The binder covers a patch on a bacterial NYN domain-containing protein where a short β-strand runs between helical stretches. The strand offers backbone groups for hydrogen bonding and mostly nonpolar side chains for packing, while charged residues lie around it. The binder is a nanobody, and residues are numbered sequentially along each chain, not by an antibody scheme. All structures and binding effects described here are model predictions, and experiments might show something different.

Target sequence: MRSSTGGAGVARLPLAHELKIRQERVAVLVDLSNLLSMANEKMKFLSVVGLVNMLVAQGGNARQRVAGLVADGVSPYDRKRELLFESIRRNGLDVVIRPGKIRDGRADCNADLLLAMEAWKIADNILPDTVIIVSGDKDLEPTVKMLQARGIRVEVASSRSFLSRKLAESADVVHILDGYIEQRPLNRRFLGEAWACHPGHHPASSPSRGNS

Starting nanobody: QVQLQESGGGTVQPGGSLKLSCSAAPELSSRLRTYGWFRQAPGQEREFVAGIRLKDGTTYYADSVKGRFTISRDNAMNAVYLQMNSVKAEDTAVYYCAAVSFNLPNFLPEYFDYWGQGTQVTVSS

At the start, the binder's CDR3 makes most of the contacts. Its Phe102 rests on the target's Ala168, Val174 and Ile176, its Asn103 pairs backbone to backbone with target Val174, and its Ser101 hydrogen-bonds to target Glu169. Salt bridges join binder Arg31, Lys55 and Asp113 to target Glu169, Asp172 and Arg160, respectively. Each trial mutates the template, meaning the best design so far, and is compared with it.

Trial 1 combines R31K in CDR1 with Y111W in CDR3, and predicted affinity decreases. In the template, binder Arg31 pairs with target Glu169, while binder Tyr111 lies against target Ile176 and hydrogen-bonds through its backbone to target Arg160. The variant cannot be placed on the target with confidence, so its contacts are unknown. Lysine keeps the charge with less reach and tryptophan enlarges the ring, and either could disturb the fit.

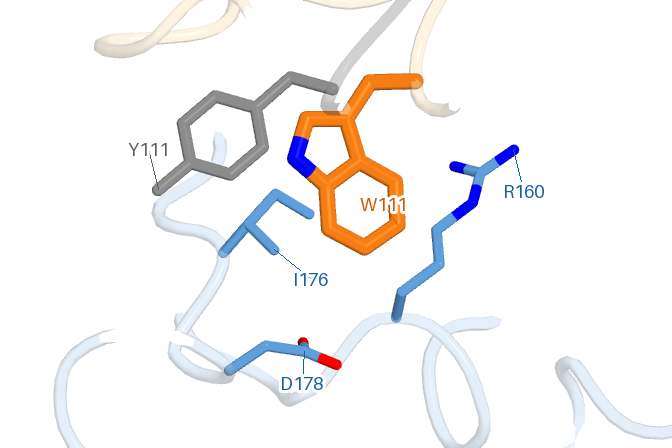
Y111W beside target Arg160, Ile176 and Asp178, with the old side chain in gray, the new one in orange and the target's residues in blue. Each close-up shows one of several predicted models, with close polar atoms joined by dashes; the text counts only contacts that most of the models share.

Trial 2 makes Y111M alone. Predicted affinity decreases sharply, and no reliable binding arrangement emerges. Methionine is hydrophobic and has the same backbone groups as tyrosine, so the result suggests that the flat, rigid tyrosine side chain matters against target Ile176. The starting design remains the template.

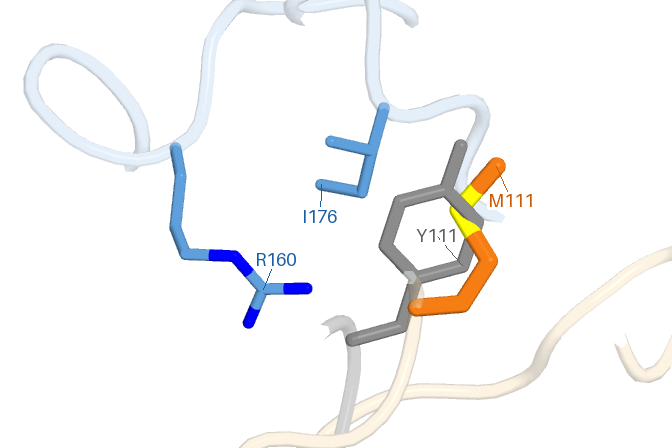
Y111M with target Arg160 and Ile176.

With F102W and D113G, both in CDR3, trial 3 brings a large decrease in predicted affinity. The first mutation puts a bulkier ring where phenylalanine meets target Ala168, Val174 and Ile176, and the second removes the carboxylate that pairs with target Arg160. Crowding and the missing charge are both plausible causes, but the variant's position is too uncertain to tell them apart.

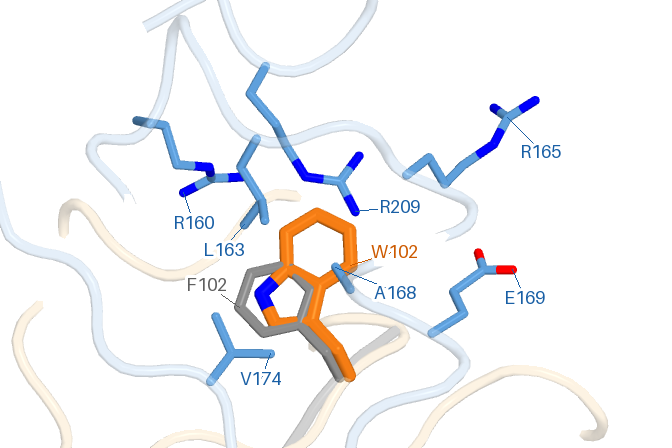
F102W laid onto the earlier design's pose, among target residues including Ala168, Glu169 and Val174.

Trial 4 introduces R53W in CDR2 and S101T in CDR3, and predicted affinity increases greatly. Binder Arg53 only grazes target Val173, whereas tryptophan packs against it, a broad nonpolar ring being a natural partner for valine. Binder Thr101 keeps serine's hydrogen bond and packing with target Glu169 while adding a methyl group.

The nanobody also shifts, and its Tyr111 gains a hydrogen bond to the backbone of target Gly179. Binder Lys55 loses its salt bridge to target Asp172, and binder Asn103 stops packing on that residue. The new tryptophan contact is a tempting explanation, but neither mutation is tested alone. Both enter the template.

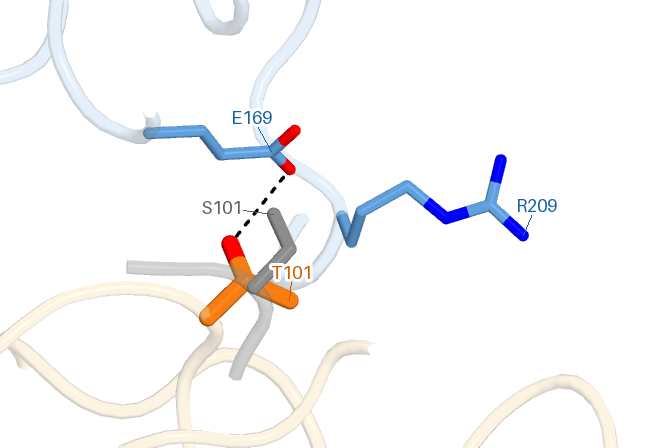
S101T with target Glu169 and Arg209.

In trial 5, the CDR3 mutations F107S and Y114P cause predicted affinity to decrease steeply. Neither original residue touches the target consistently, and the variant has no dependable placement, so contacts do not explain the loss. Removing aromatic side chains, or restricting the backbone with proline, may alter the shape of the loop.

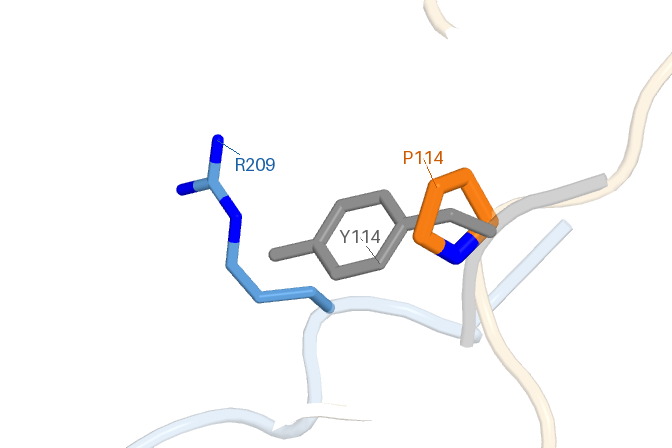
Y114P laid onto the earlier design's pose, with target Arg209.

Trial 6 pairs R31H with Y111K, and predicted affinity decreases by a wide margin. In the template, binder Arg31 bridges to target Glu169, although it also sits near the like charge of target Arg165. A shorter, mostly neutral histidine would probably give up both the attraction and the repulsion. Lysine at binder position 111 removes the ring that lies on target Ile176 and brings positive charge near target Arg160. No trustworthy complex is obtained, and the causes cannot be separated, though the result fits the idea from trial 2 that tyrosine suits this spot.

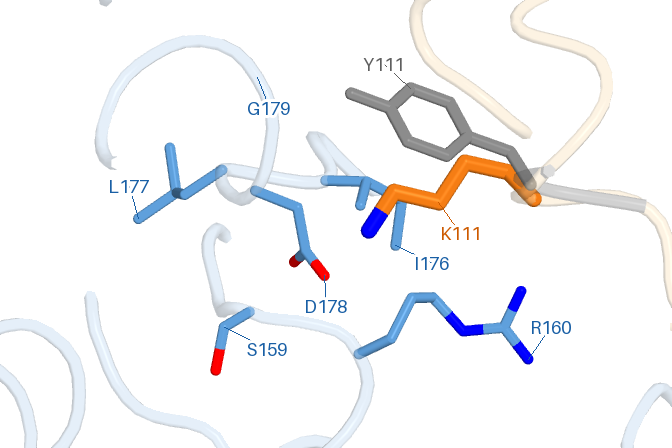
Y111K laid onto the earlier design's pose, with target residues including Arg160, Ile176 and Gly179.

Trial 7 tests L28I in CDR1, and predicted affinity is essentially unchanged. Neither leucine nor isoleucine makes lasting contact with the target. The nanobody moves and its Lys55 regains the salt bridge to target Asp172, with no net benefit, so the template keeps leucine.

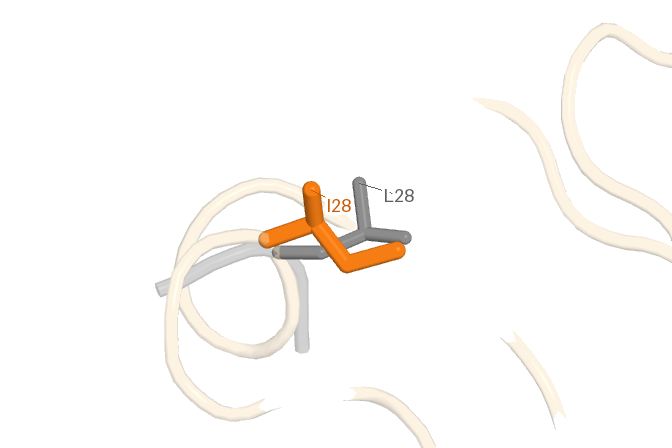
L28I, with no target residue close enough to be drawn.

Predicted affinity decreases in trial 8, which makes Y60S in CDR2. Neither side chain engages the target steadily, yet the binder settles differently. Its Lys55 pairs with target Asp172, its Pro105 packs on target His175, and its Glu110 backbone hydrogen-bonds to target Arg160. Meanwhile binder Trp53 leaves target Val173, and binder Tyr111 loses its bond to target Gly179. The interactions lost seem to be worth more than those gained, and Tyr60 may support them indirectly.

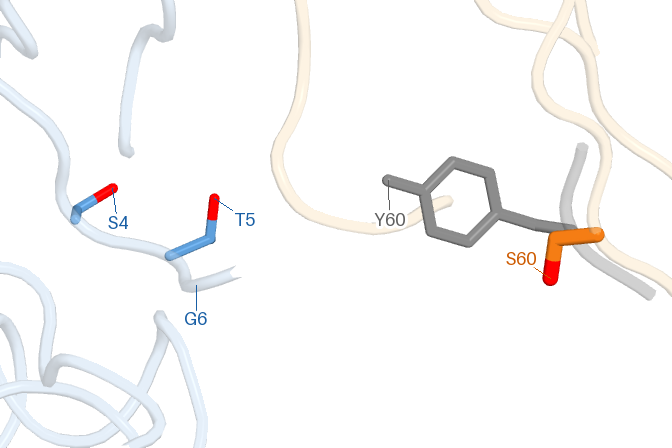
Y60S with target Ser4, Thr5 and Gly6.

Trial 9 makes the single CDR3 mutation F102Y, and the decrease in predicted affinity is large. Binder Phe102 sits on the nonpolar side chains of target Ala168, Val174 and Ile176, while the tyrosine variant finds no convincing position. The only addition is a hydroxyl, which may lack either room or a hydrogen-bonding partner there. Together with the tryptophan in trial 3, this suggests a site closely matched to phenylalanine.

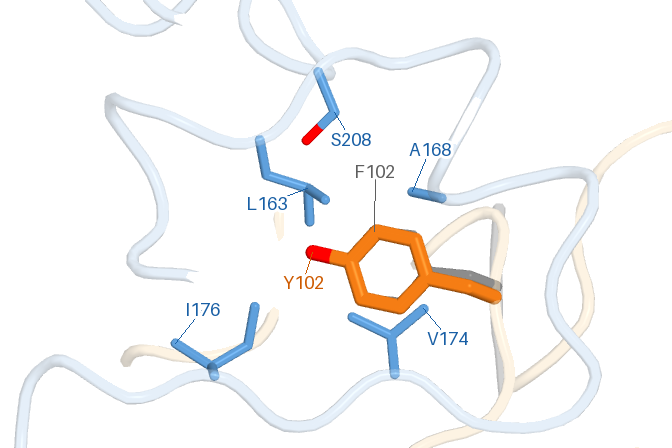
F102Y among target residues including Ala168, Val174 and Ile176.

For trial 10, D56S in CDR2 accompanies P105G in CDR3, and predicted affinity increases. Binder position 56 has no regular target contact before or after. Binder Pro105 packs on target Val173, whereas glycine forms a backbone-to-backbone hydrogen bond with target Val174. As the pose adjusts, binder Asn106 also bonds to the backbone of target Ile176.

Proline lacks a backbone NH, while glycine has one and is far more flexible, which plausibly lets the loop follow the target strand more closely. A contribution from D56S cannot be excluded, and both mutations are carried forward.

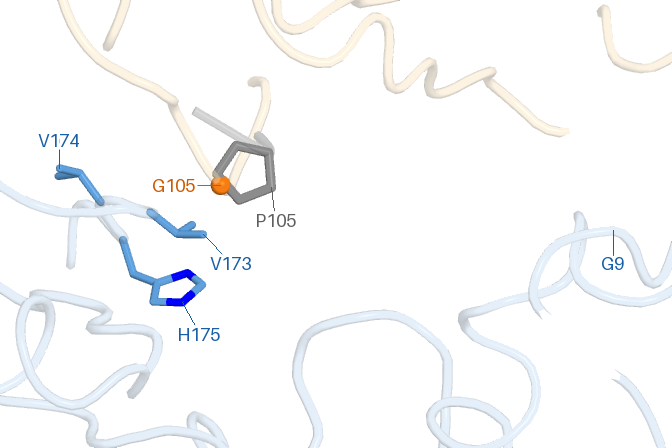
P105G with target Val173, Val174 and His175.

Trial 11 changes CDR3 with L104R and N106L. Predicted affinity decreases heavily. Binder Leu104 lightly brushes target Val174 and Ile176, so arginine would bring a charge to nonpolar surroundings. Leucine at binder position 106 lacks the side-chain amide that may supply asparagine's bond to the backbone of target Ile176. Both explanations are inferences, since the variant's placement is unresolved.

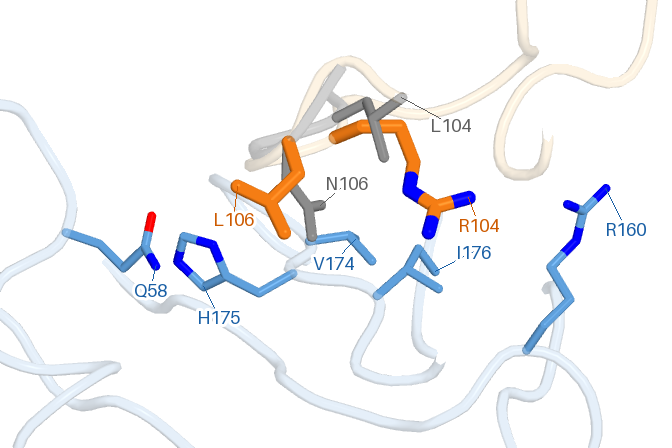
L104R and N106L laid onto the earlier design's pose, with target residues including Val174, His175 and Ile176.

S29K in CDR1, the mutation in trial 12, leaves predicted affinity about where it is. Neither serine nor lysine holds a contact with the target. Binder Phe102 picks up some packing on target Arg160, but this brings no clear advantage, and the mutation is dropped.

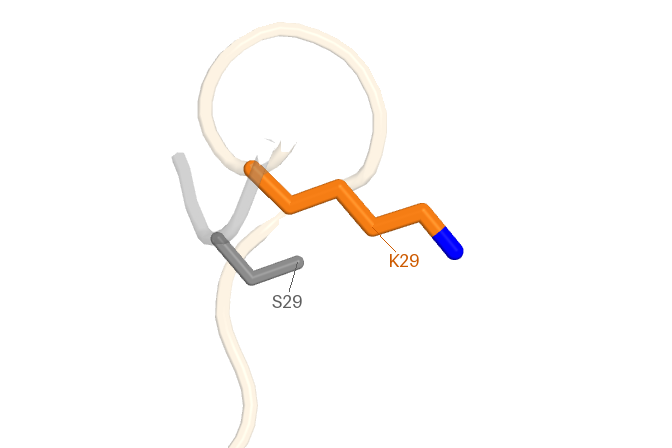
S29K, with no target residue near enough to be shown.

Trial 13 makes R33K, also in CDR1, with no appreciable change in predicted affinity. Binder Arg33 has no stable target contact, whereas lysine hydrogen-bonds to the backbone of target Glu169. Such a bond may only repay the cost of displacing water and fixing a flexible side chain. The template stays as it is.

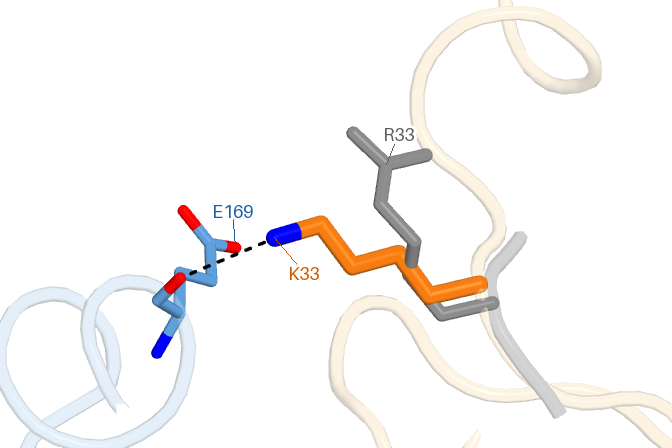
R33K with target Glu169.

In trial 14, predicted affinity increases with F112L in CDR3. Both phenylalanine and leucine make only glancing contact with target Arg160, so the contacts do not account for the gain. The smaller side chain might help its binder neighbours Tyr111 and Asp113 settle. Leu112 joins the template.

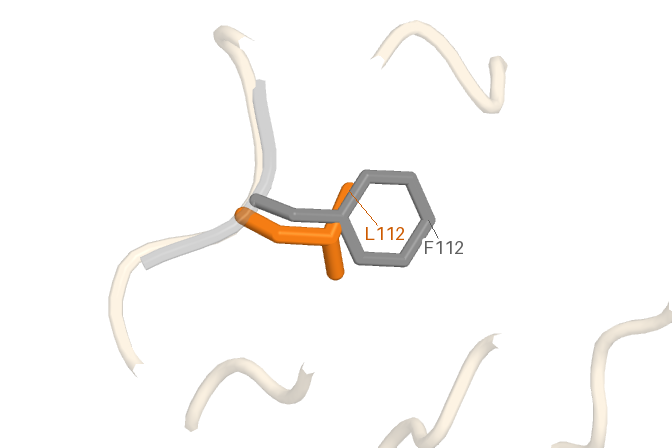
F112L, with no target residue within drawing range.

Trial 15 makes E110S in CDR3, and predicted affinity increases. Binder position 110 scarcely reaches target Arg160 with either side chain, and the glutamate forms no salt bridge in the template. Shedding an unpaired charge may help, although the contacts give no direct explanation. The mutation is kept.

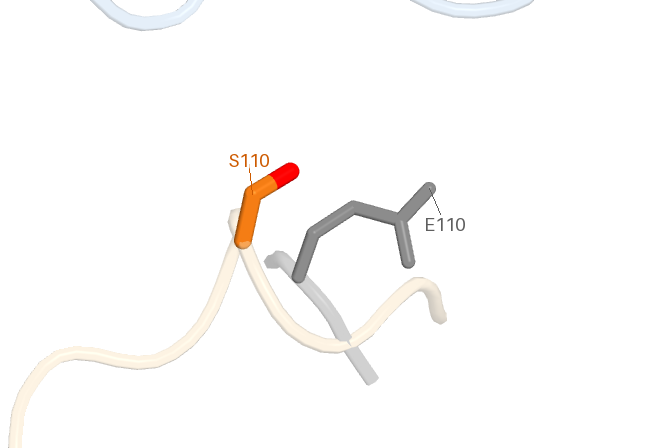
E110S, with no target residue close enough to appear.

The best design overall is this variant, which carries R53W, D56S, S101T, P105G, E110S and F112L. Its interface is modelled with confidence, and its predicted affinity is far higher than that of the starting nanobody.

Final nanobody: QVQLQESGGGTVQPGGSLKLSCSAAPELSSRLRTYGWFRQAPGQEREFVAGIWLKSGTTYYADSVKGRFTISRDNAMNAVYLQMNSVKAEDTAVYYCAAVTFNLGNFLPSYLDYWGQGTQVTVSS

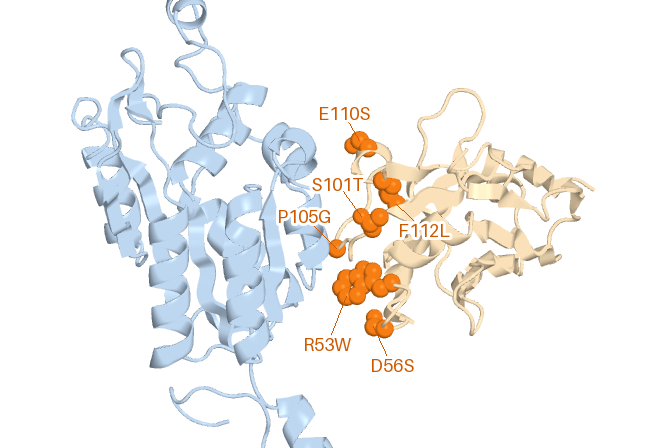
The whole final complex, with the target in pale blue, the binder in pale orange and the side chains that differ from the start as orange spheres.

For this target, the predictions favor a CDR3 that follows the exposed strand. Binder Asn103 and Gly105 pair with the backbone of target Val174, while binder Asn103 and Asn106 also bond to the backbones of target Asp172 and Ile176, respectively. Aromatic side chains flank this pairing: binder Phe102 on target Ala168, Glu169 and Val174, binder Trp53 on target Val173, and binder Tyr111 on target Ile176 and Asp178, with a hydrogen bond to the backbone of target Gly179. At the edges, the preferred design offers a small hydroxyl side chain, Thr101, to target Glu169 and an acidic one, Asp113, to target Arg160. Leucine at binder position 112 and serine at 110 are also favored, for reasons that remain unclear.

The predictions argue against adding a hydroxyl to binder Phe102, exchanging binder Tyr111 for a flexible chain, or trimming binder Tyr60 to serine. Paired mutations give weaker warnings against enlarging either of the CDR3 rings at 102 and 111, placing a charge at binder position 104, or disturbing binder Asn106, Phe107, Asp113 and Tyr114. Extra polar contacts at the rim, such as a lysine reaching target Asp172 or Glu169, are not enough on their own to increase predicted affinity.